User: The target is prefoldin subunit 2 from Naegleria.

Target sequence: MSEQEFSNEQQIVEHFSKLQQEYNTIAGTVAKLELEIRDHSSVLTALKELDGDRKCYRLIGGVLAERTVKEVVPVVESNMENLESTVKKLHQDLDDKEMELSAFKTKYKIRFKNETINTEDRSSSSKPRGSSGVLA

Starting nanobody, numbered sequentially: QVQLQESGGGLVQAGGSLRLSCAASGSIASFYSVDWDRQAPGKQRELVATIDSGGSTDYADSVKGRFTISRDNAKNTVYLQMNSLKPEDTAVYYCNALPRLGLDIALKYWGQGTQVTVSS

Folding the sequences together gives this model.
């Protein structure tokens, strides 16, 4: 085995791990934003049941600023719409990243099968199918 | 919706003491603030005392050193201890609260008020 083959194997594992970390970061962002959308929806439900002239307060820079319901509702709606648009784009990014991970995983399996059955010395690896510890 | 119930008002002679209570239907630990206001006949409503979620307090100059606001989160109750009462303290005392609705937004809720009368 050439030194190039050892470098390529290490680079493949590192790249797969990087792709997986990128996927997890996007997924975590989506989950956070979906919670924010839920919070916006809950606040809108409460505010829309009230008279538009009802006073409410917003915390801005540590100061409670007086507003009315009719002033605040459009702001919350606009923010929620922006969050929804962002989540839609991030779901597309997740789909793209999942395809990238799947393609890399297929290539890696083909390469290991074609190159050697035991490139990593399976007794030390313990999980050729279960080497999903890297994949999981 | 938050509901607030004041109690503890009454008639007292000058120099006396009263303790007002404001019981909340919700958890007061989550409120931005709980205030006591008062309104004397023919006068505008004025802030008397405030306590925030961290326990920091502030008072109107006319009551500093005589009144103490405190909170009991376990009982969801805020108190106003009023000492050295003066006839000028005669008013309807209102509890009001500023619970968090979410998104750094709050709605103010008011109790019905309790009468305090200080005779000379």
């Amino acid at each position: 085995m050439s030194e190039q083959e050892f470098s390529n194997e290490q680079q493949i594992v590192e790249h797969f791990s990087k792709l997986q970390q990128e996927y997890n970061t996007i997924a975590g962002t989506v989950a956070k934003l979906e919670l924010e959308i839920r919070d916006h929806s809950s606040v809108l439900t409460a505010l829309k049941e009230l008279d538009g002239d009802r006073k409410c307060y917003r915390l801005i820079g540590g100061v409670l600023a007086e507003r009315t319901v009719k002033e605040v509702v459009p702001v919350v709606e606009s923010n929620m719409e922006n969050l929804e648009s962002t989540v839609k784009k991030l779901h597309q990014d997740l789909d793209d990243k999942e395809m990238e991970l799947s393609a890399f995983k297929t290539k890696y399996k083909i390469r290991f099968k074609n190159e050697t059955i035991n490139t990593e010395d399976r007794s030390s690896s313990s999980k050729p199918r279960g080497s999903s510890g890297v994949l999981a | 919706q938050v509901q607030l119930q004041e109690s503890g008002g009454g008639l007292v002679q000058a120099g006396g003491s009263l303790r007002l209570s404001c019981a909340a239907s919700g958890s007061i630990a989550s409120f931005y603030s709980v205030d006591w206001d008062r309104q004397a006949p023919g006068k505008q409503r004025e802030l008397v005392a405030t306590i925030d979620s961290g326990g920091s307090t502030d008072y109107a100059d006319s009551v500093k050193g005589r009144f103490t606001i405190s909170r009991d989160n376990a009982k969801n109750t805020v108190y106003l201890q009023m000492n050295s009462l003066k006839p000028e303290d005669t008013a309807v005392y209102y509890c009001n609260a500023l619970p968090r609705l979410g998104l750094d937004i709050a709605l103010k809720y008011w109790g019905q008020g309790t009468q305090v009368t200080v005779s000379s």

Model: All structures and binding changes here are predictions, not measurements.

User: The first design edits the binder's serine 30 to glycine, aspartate 52 to threonine and aspartate 104 to glycine. Only Asp104 has steady contact, touching target Leu59 and sharing a backbone hydrogen bond with it. Is this an upgrade for binding?

Model: No, it's predicted to be a sideways move, so the start remains the running best. Gly104 loses the packing but keeps the bond, which needs no side chain.

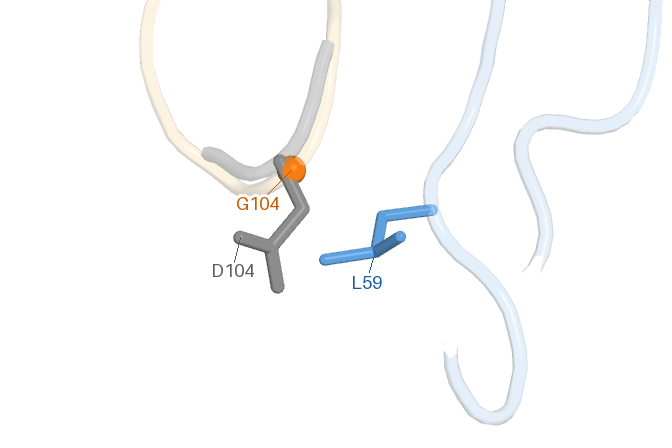
Aspartate 104 to glycine beside target Leu59, with old side chains gray, new ones orange and target residues blue. Here and below, any dashes link polar atoms that lie close in one sampled model; only those that persist from model to model count as bonds in the text.

User: Next come tyrosine 32 to phenylalanine, leucine 101 to phenylalanine and glycine 102 to serine. On the target, the tyrosine touches Leu59 and Leu64, the leucine Ala46 and Leu47, and the glycine grazes Val43. True or false: recognition would suffer?

Model: True, predicted recognition suffers badly. The binder cannot be placed reliably, so contacts cannot tell us which edit is responsible.

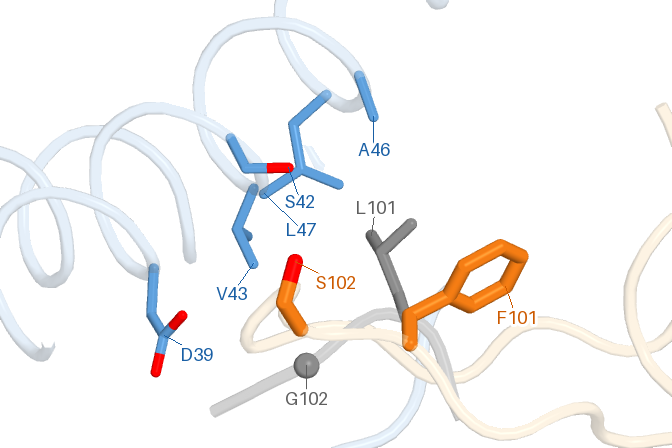
Leucine 101 to phenylalanine and glycine 102 to serine, overlaid on the earlier pose near target Val43, Ala46 and Leu47.

User: What is the expected effect of leucine 101 to methionine, aspartate 104 to leucine and alanine 106 to valine? Leu101 touches target Ala46 and Leu47; the others bond to the backbones of target Leu59 and Tyr57, respectively.

Model: Binding is expected to diminish sharply. No dependable binding geometry emerges, leaving the cause unclear.

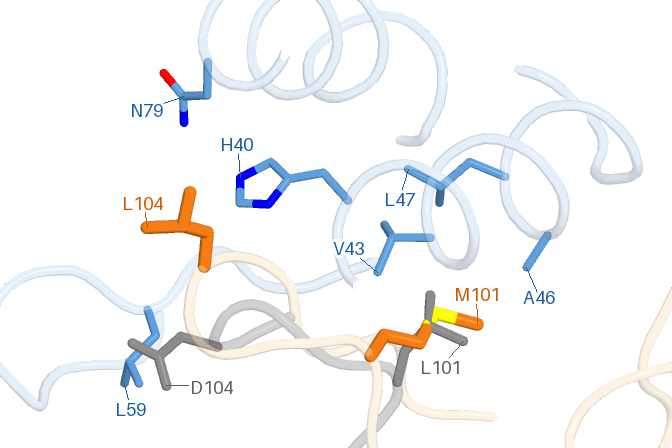
Aspartate 104 to leucine and leucine 101 to methionine, near target Ala46, Leu47 and Leu59.

User: Binder Ala106 offers only its backbone bond to target Tyr57. Would alanine 106 to leucine beat the running best?

Model: Most likely, yes: predicted binding improves, and this becomes the running best. Leu106 keeps the bond and reaches target Leu64, probably burying more nonpolar surface on the target's strands.

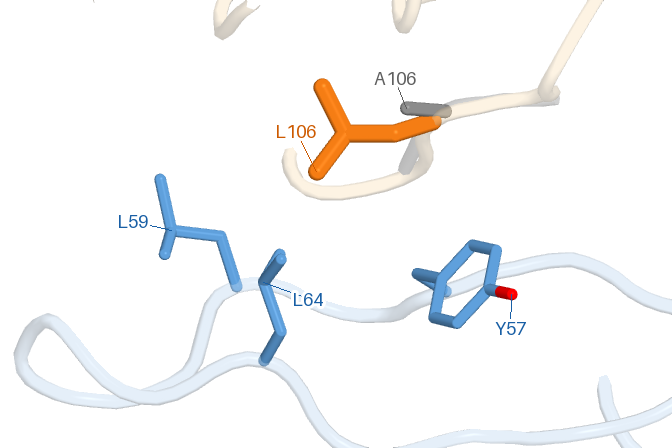
Alanine 106 to leucine, with target Tyr57, Leu59 and Leu64.

User: Binder Leu107 rests against target Leu50 and Cys56. How does leucine 107 to phenylalanine affect the favorability of binding?

Model: It is essentially unaffected in the prediction, so the edit is dropped. The ring adds target Leu47, Arg54 and Val69 as neighbors, but binder Lys108 loses its backbone hydrogen bond to target Arg54, perhaps cancelling the gain.

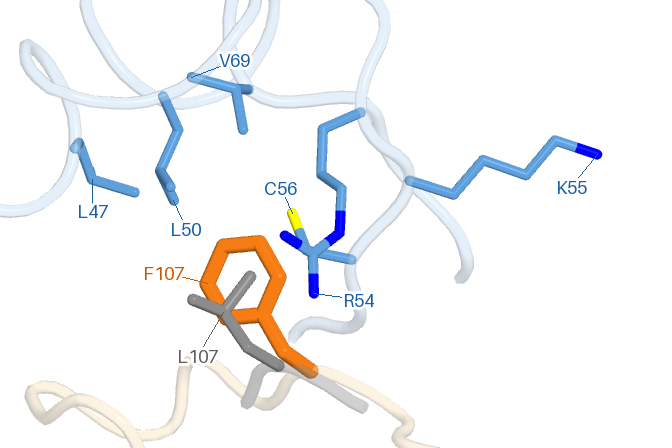
Leucine 107 to phenylalanine, among target Leu47, Leu50, Cys56 and Val69.

User: Binder Ser30 has no stable target contact. Does serine 30 to asparagine raise, lower or preserve binding?

Model: It preserves predicted binding, probably because asparagine doesn't engage the target either. The running best stands.

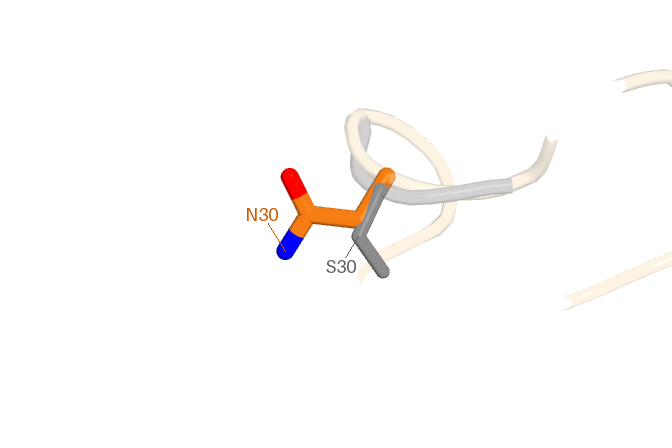
Serine 30 to asparagine, with no target residue close enough to draw.

User: Take arginine 100 to isoleucine, leucine 103 to threonine and leucine 107 to isoleucine. Arg100 grazes target Leu59, Leu103 touches target Asp39, His40, Val43 and Val76, and Leu107 touches target Leu50 and Cys56. Is this an upgrade?

Model: No, it's a predicted sideways move and isn't kept. Ile100 has no steady contact, Thr103 loses target Val76, and Ile107 touches only target Leu47. Binder Leu101 leaves target Ala46 and Leu47 for Val43, which binder Ile105 also reaches, so repacking may compensate.

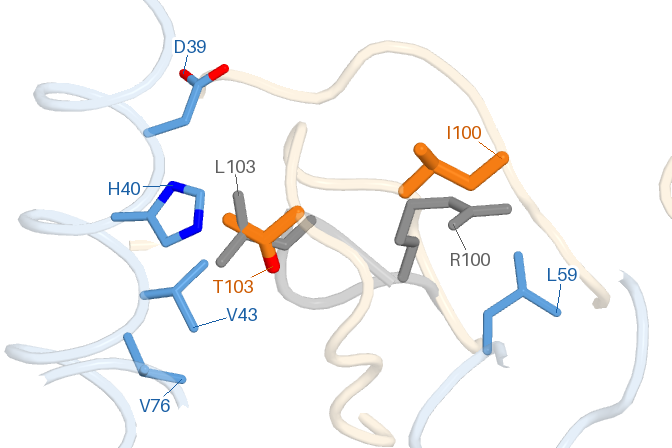
Leucine 103 to threonine and arginine 100 to isoleucine, near target His40, Val43 and Leu59.

User: Consider proline 99 to valine, aspartate 104 to glycine and leucine 107 to phenylalanine. Pro99 lacks steady contact, Asp104 currently bonds to target Leu59 and forms a salt bridge with target Arg58, and Leu107 touches target Leu50 and Cys56. True or false: recognition would suffer?

Model: False; predicted recognition improves, and all three edits join the running best. Val99 has no steady contact, Gly104 keeps only the backbone bond, and Phe107 again gains target Leu47, Arg54 and Val69 at the cost of binder Lys108's bond. Binder Leu106 also reaches target Leu59. Since phenylalanine alone is neutral, the other edits may help the loop settle.

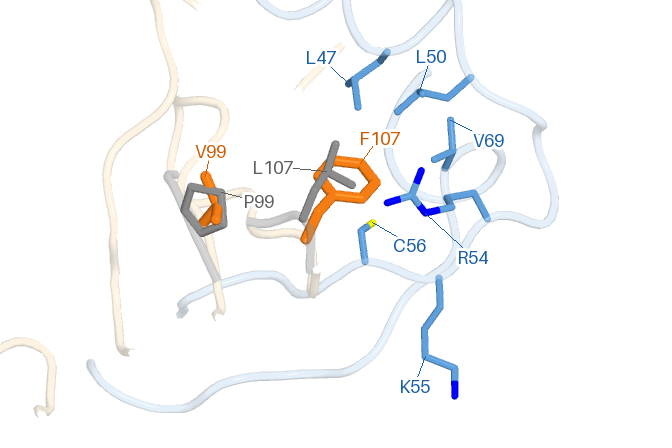
Leucine 107 to phenylalanine and proline 99 to valine, with target Leu47, Leu50 and Val69.

User: What should I expect from aspartate 58 to asparagine, glycine 104 to aspartate and leucine 106 to alanine? Binder Asp58 lacks steady contact, Gly104 bonds to target Leu59, and Leu106 lies against target Tyr57, Leu59 and Leu64.

Model: Binding is expected to diminish. Asn58 stays uninvolved, Asp104 touches target Leu59, and Ala106 keeps only its backbone bond. Binder Leu98 gains target Leu64, while binder Leu101 loses target Leu47. Losing Leu106's packing is the likeliest cause, given its earlier benefit alone.

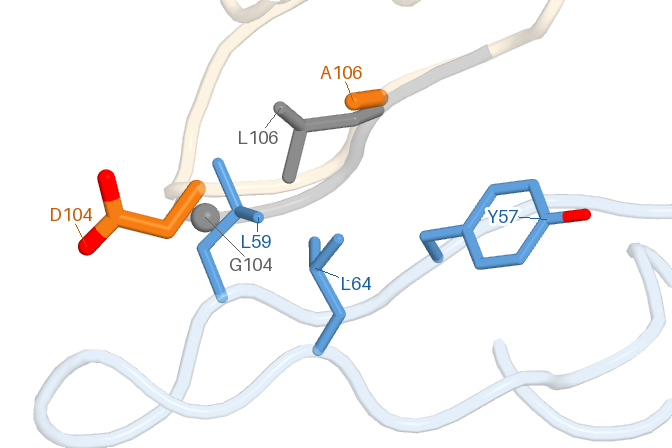
Leucine 106 to alanine and glycine 104 to aspartate, with target Tyr57, Leu59 and Leu64.

User: Would leucine 101 to methionine, glycine 102 to tyrosine and leucine 103 to tyrosine beat the running best? Leu101 touches target Ala46 and Leu47, Gly102 grazes target Val43, and Leu103 touches target His40 and Val43.

Model: Probably not; it's predicted to fall far short. Tyr102 hydrogen-bonds to target His40 and Asn79 and presses against His40, Val43 and Val76. But Met101 only skims target Val43, Tyr103 loses steady contact, and binder Ile105 loses target Leu47. The new bonds apparently cannot replace the leucines' fit.

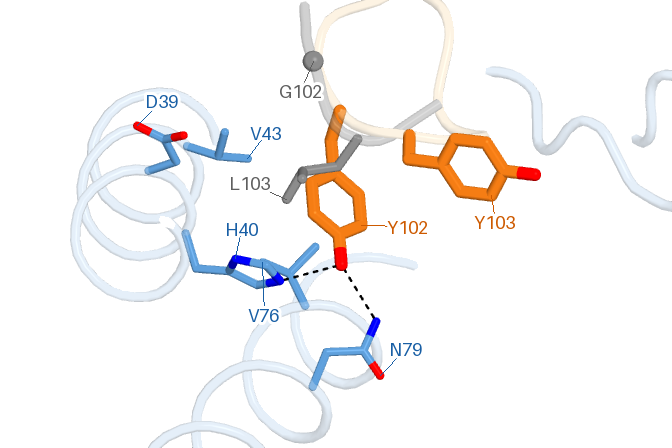
Leucine 103 to tyrosine and glycine 102 to tyrosine, near target His40, Val43 and Asn79.

User: How do serine 30 to asparagine, aspartate 52 to threonine and lysine 108 to arginine affect the favorability of binding? The first two lack steady contact, and the lysine brushes target Arg54 and Tyr57.

Model: Predicted favorability goes up, making this the running best. The new residues engage the target no more than the old ones, and contact with target Leu64 passes from binder Leu106 to Leu98. These contacts don't explain the gain.

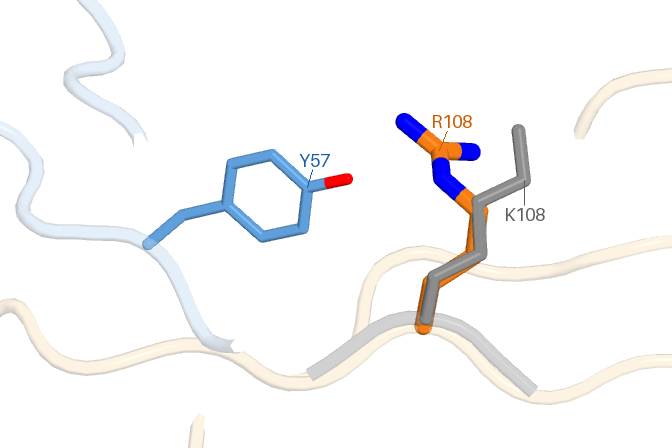
Lysine 108 to arginine, beside target Tyr57.

User: Binder Gly102 grazes target Val43. Does glycine 102 to serine raise, lower or preserve binding?

Model: It lowers predicted binding. Serine grazes the same residue, but binder Leu101 loses target Ala46 and binder Ile105 loses target Leu47. Glycine may permit a loop shape that seats these neighbors.

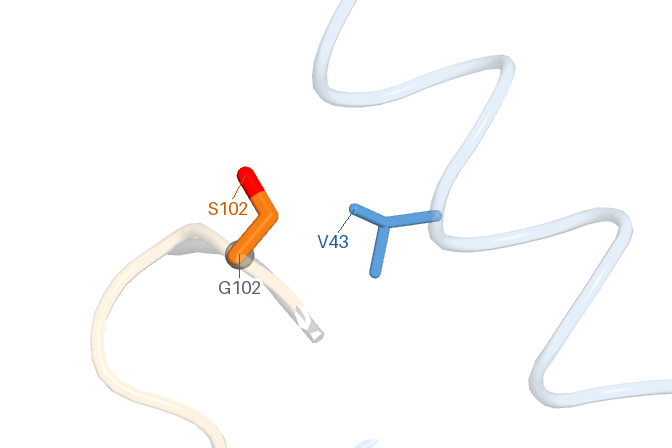
Glycine 102 to serine, beside target Val43.

User: Are glycine 102 to methionine, leucine 103 to lysine and arginine 108 to serine an upgrade? Gly102 grazes target Val43, Leu103 touches target His40, Val43 and Val76, and Arg108 brushes target Arg54 and Tyr57.

Model: No, they're a large predicted downgrade. Met102 takes over Leu103's partners, Lys103 has no steady contact, and Ser108 stays marginal. Binder Leu106 regains target Leu64, but binder Leu101 and Ile105 lose contacts. Bulk at 102 may again distort the loop, and charged lysine probably suits this largely nonpolar patch poorly.

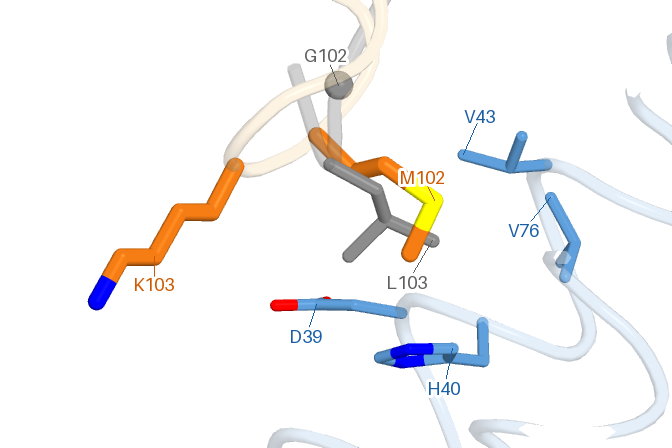
Leucine 103 to lysine and glycine 102 to methionine, near target His40, Val43 and Val76.

User: Take phenylalanine 31 to leucine, phenylalanine 107 to leucine and arginine 108 to lysine. Phe31 lacks steady contact, Phe107 touches target Leu47, Leu50, Arg54, Lys55, Cys56 and Val69, and Arg108 brushes target Arg54 and Tyr57. True or false: recognition would suffer?

Model: True, predicted recognition drops steeply. Leu31 stays uninvolved, and Leu107 keeps only target Leu50 and Cys56. Lys108 makes a backbone bond to target Arg54 and touches Tyr57, apparently too little to replace the ring's packing.

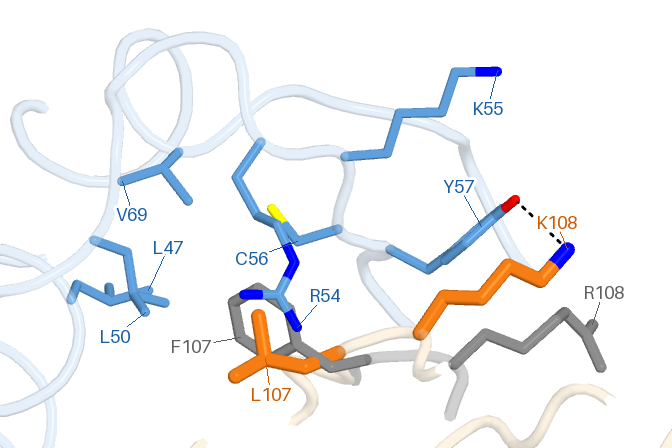
Phenylalanine 107 to leucine and arginine 108 to lysine, with target Leu50, Arg54, Cys56 and Tyr57.

User: Binder Ile105 nestles against target Leu47, Cys56 and Val72. What is the expected effect of isoleucine 105 to glutamate?

Model: Binding is expected to diminish greatly, and the binder's placement becomes uncertain. Burying a charge among those nonpolar side chains is probably too costly.

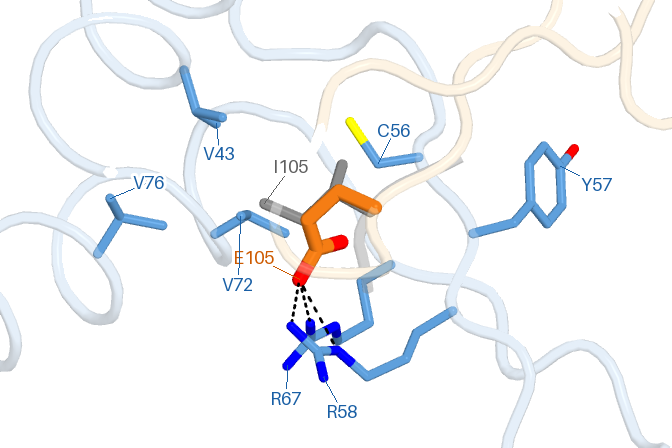
Isoleucine 105 to glutamate, near target Val43, Cys56 and Val72.

User: Would valine 34 to threonine, valine 99 to leucine and phenylalanine 107 to leucine beat the running best? Neither valine has steady contact, while Phe107 fills the site around target Leu47, Leu50, Cys56 and Val69.

Model: Probably not; predicted binding falls short. Thr34 and Leu99 stay uninvolved, and Leu107 again retains only target Leu50 and Cys56. Binder Arg108 gains a backbone bond to target Arg54, but losing the ring likely outweighs it.

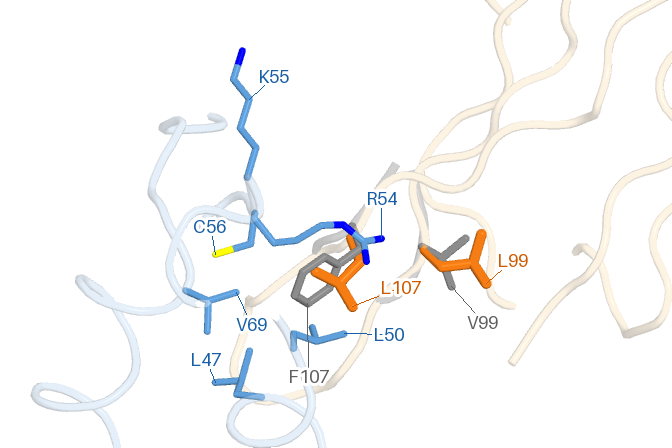
Phenylalanine 107 to leucine and valine 99 to leucine, with target Leu47, Leu50 and Val69.

User: Which design is best overall?

Model: The best is: QVQLQESGGGLVQAGGSLRLSCAASGSIANFYSVDWDRQAPGKQRELVATITSGGSTDYADSVKGRFTISRDNAKNTVYLQMNSLKPEDTAVYYCNALVRLGLGILFRYWGQGTQVTVSS

It carries Asn30, Thr52, Val99, Gly104, Leu106, Phe107 and Arg108. It is predicted to bind far better than the start, with a confidently modelled interface.

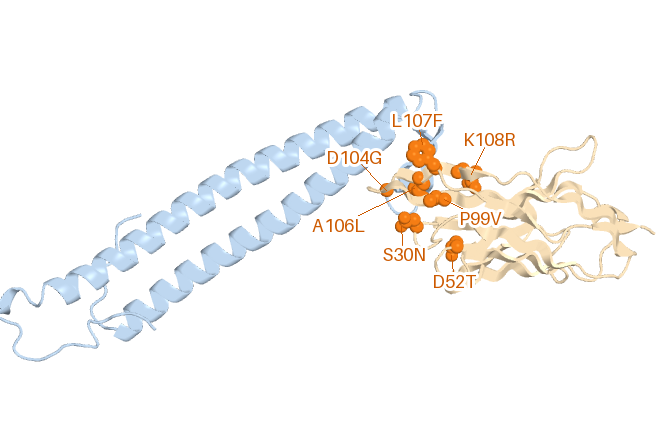
The final complex, with the target pale blue, the binder pale orange and side chains that differ from the start as orange spheres.

User: What does this target want from a binder?

Model: The predictions favor a nonpolar CDR3 loop whose backbone at 104 and 106 pairs with target Leu59 and Tyr57. Leucine at 106 covers the target's strands alongside binder Tyr32 and Leu98. Aliphatic side chains at binder 101, 103 and 105 meet the helices around target Val43, Leu47 and Val72, though threonine at 103 is tolerated in one combination. Phenylalanine at 107 is neutral alone but appears valuable in the final loop.

The predictions argue against a charge at 105, replacing Gly102, and shrinking Leu106 or Phe107. Tyrosine and lysine at 103 also look unfavorable, though they appear only alongside other edits.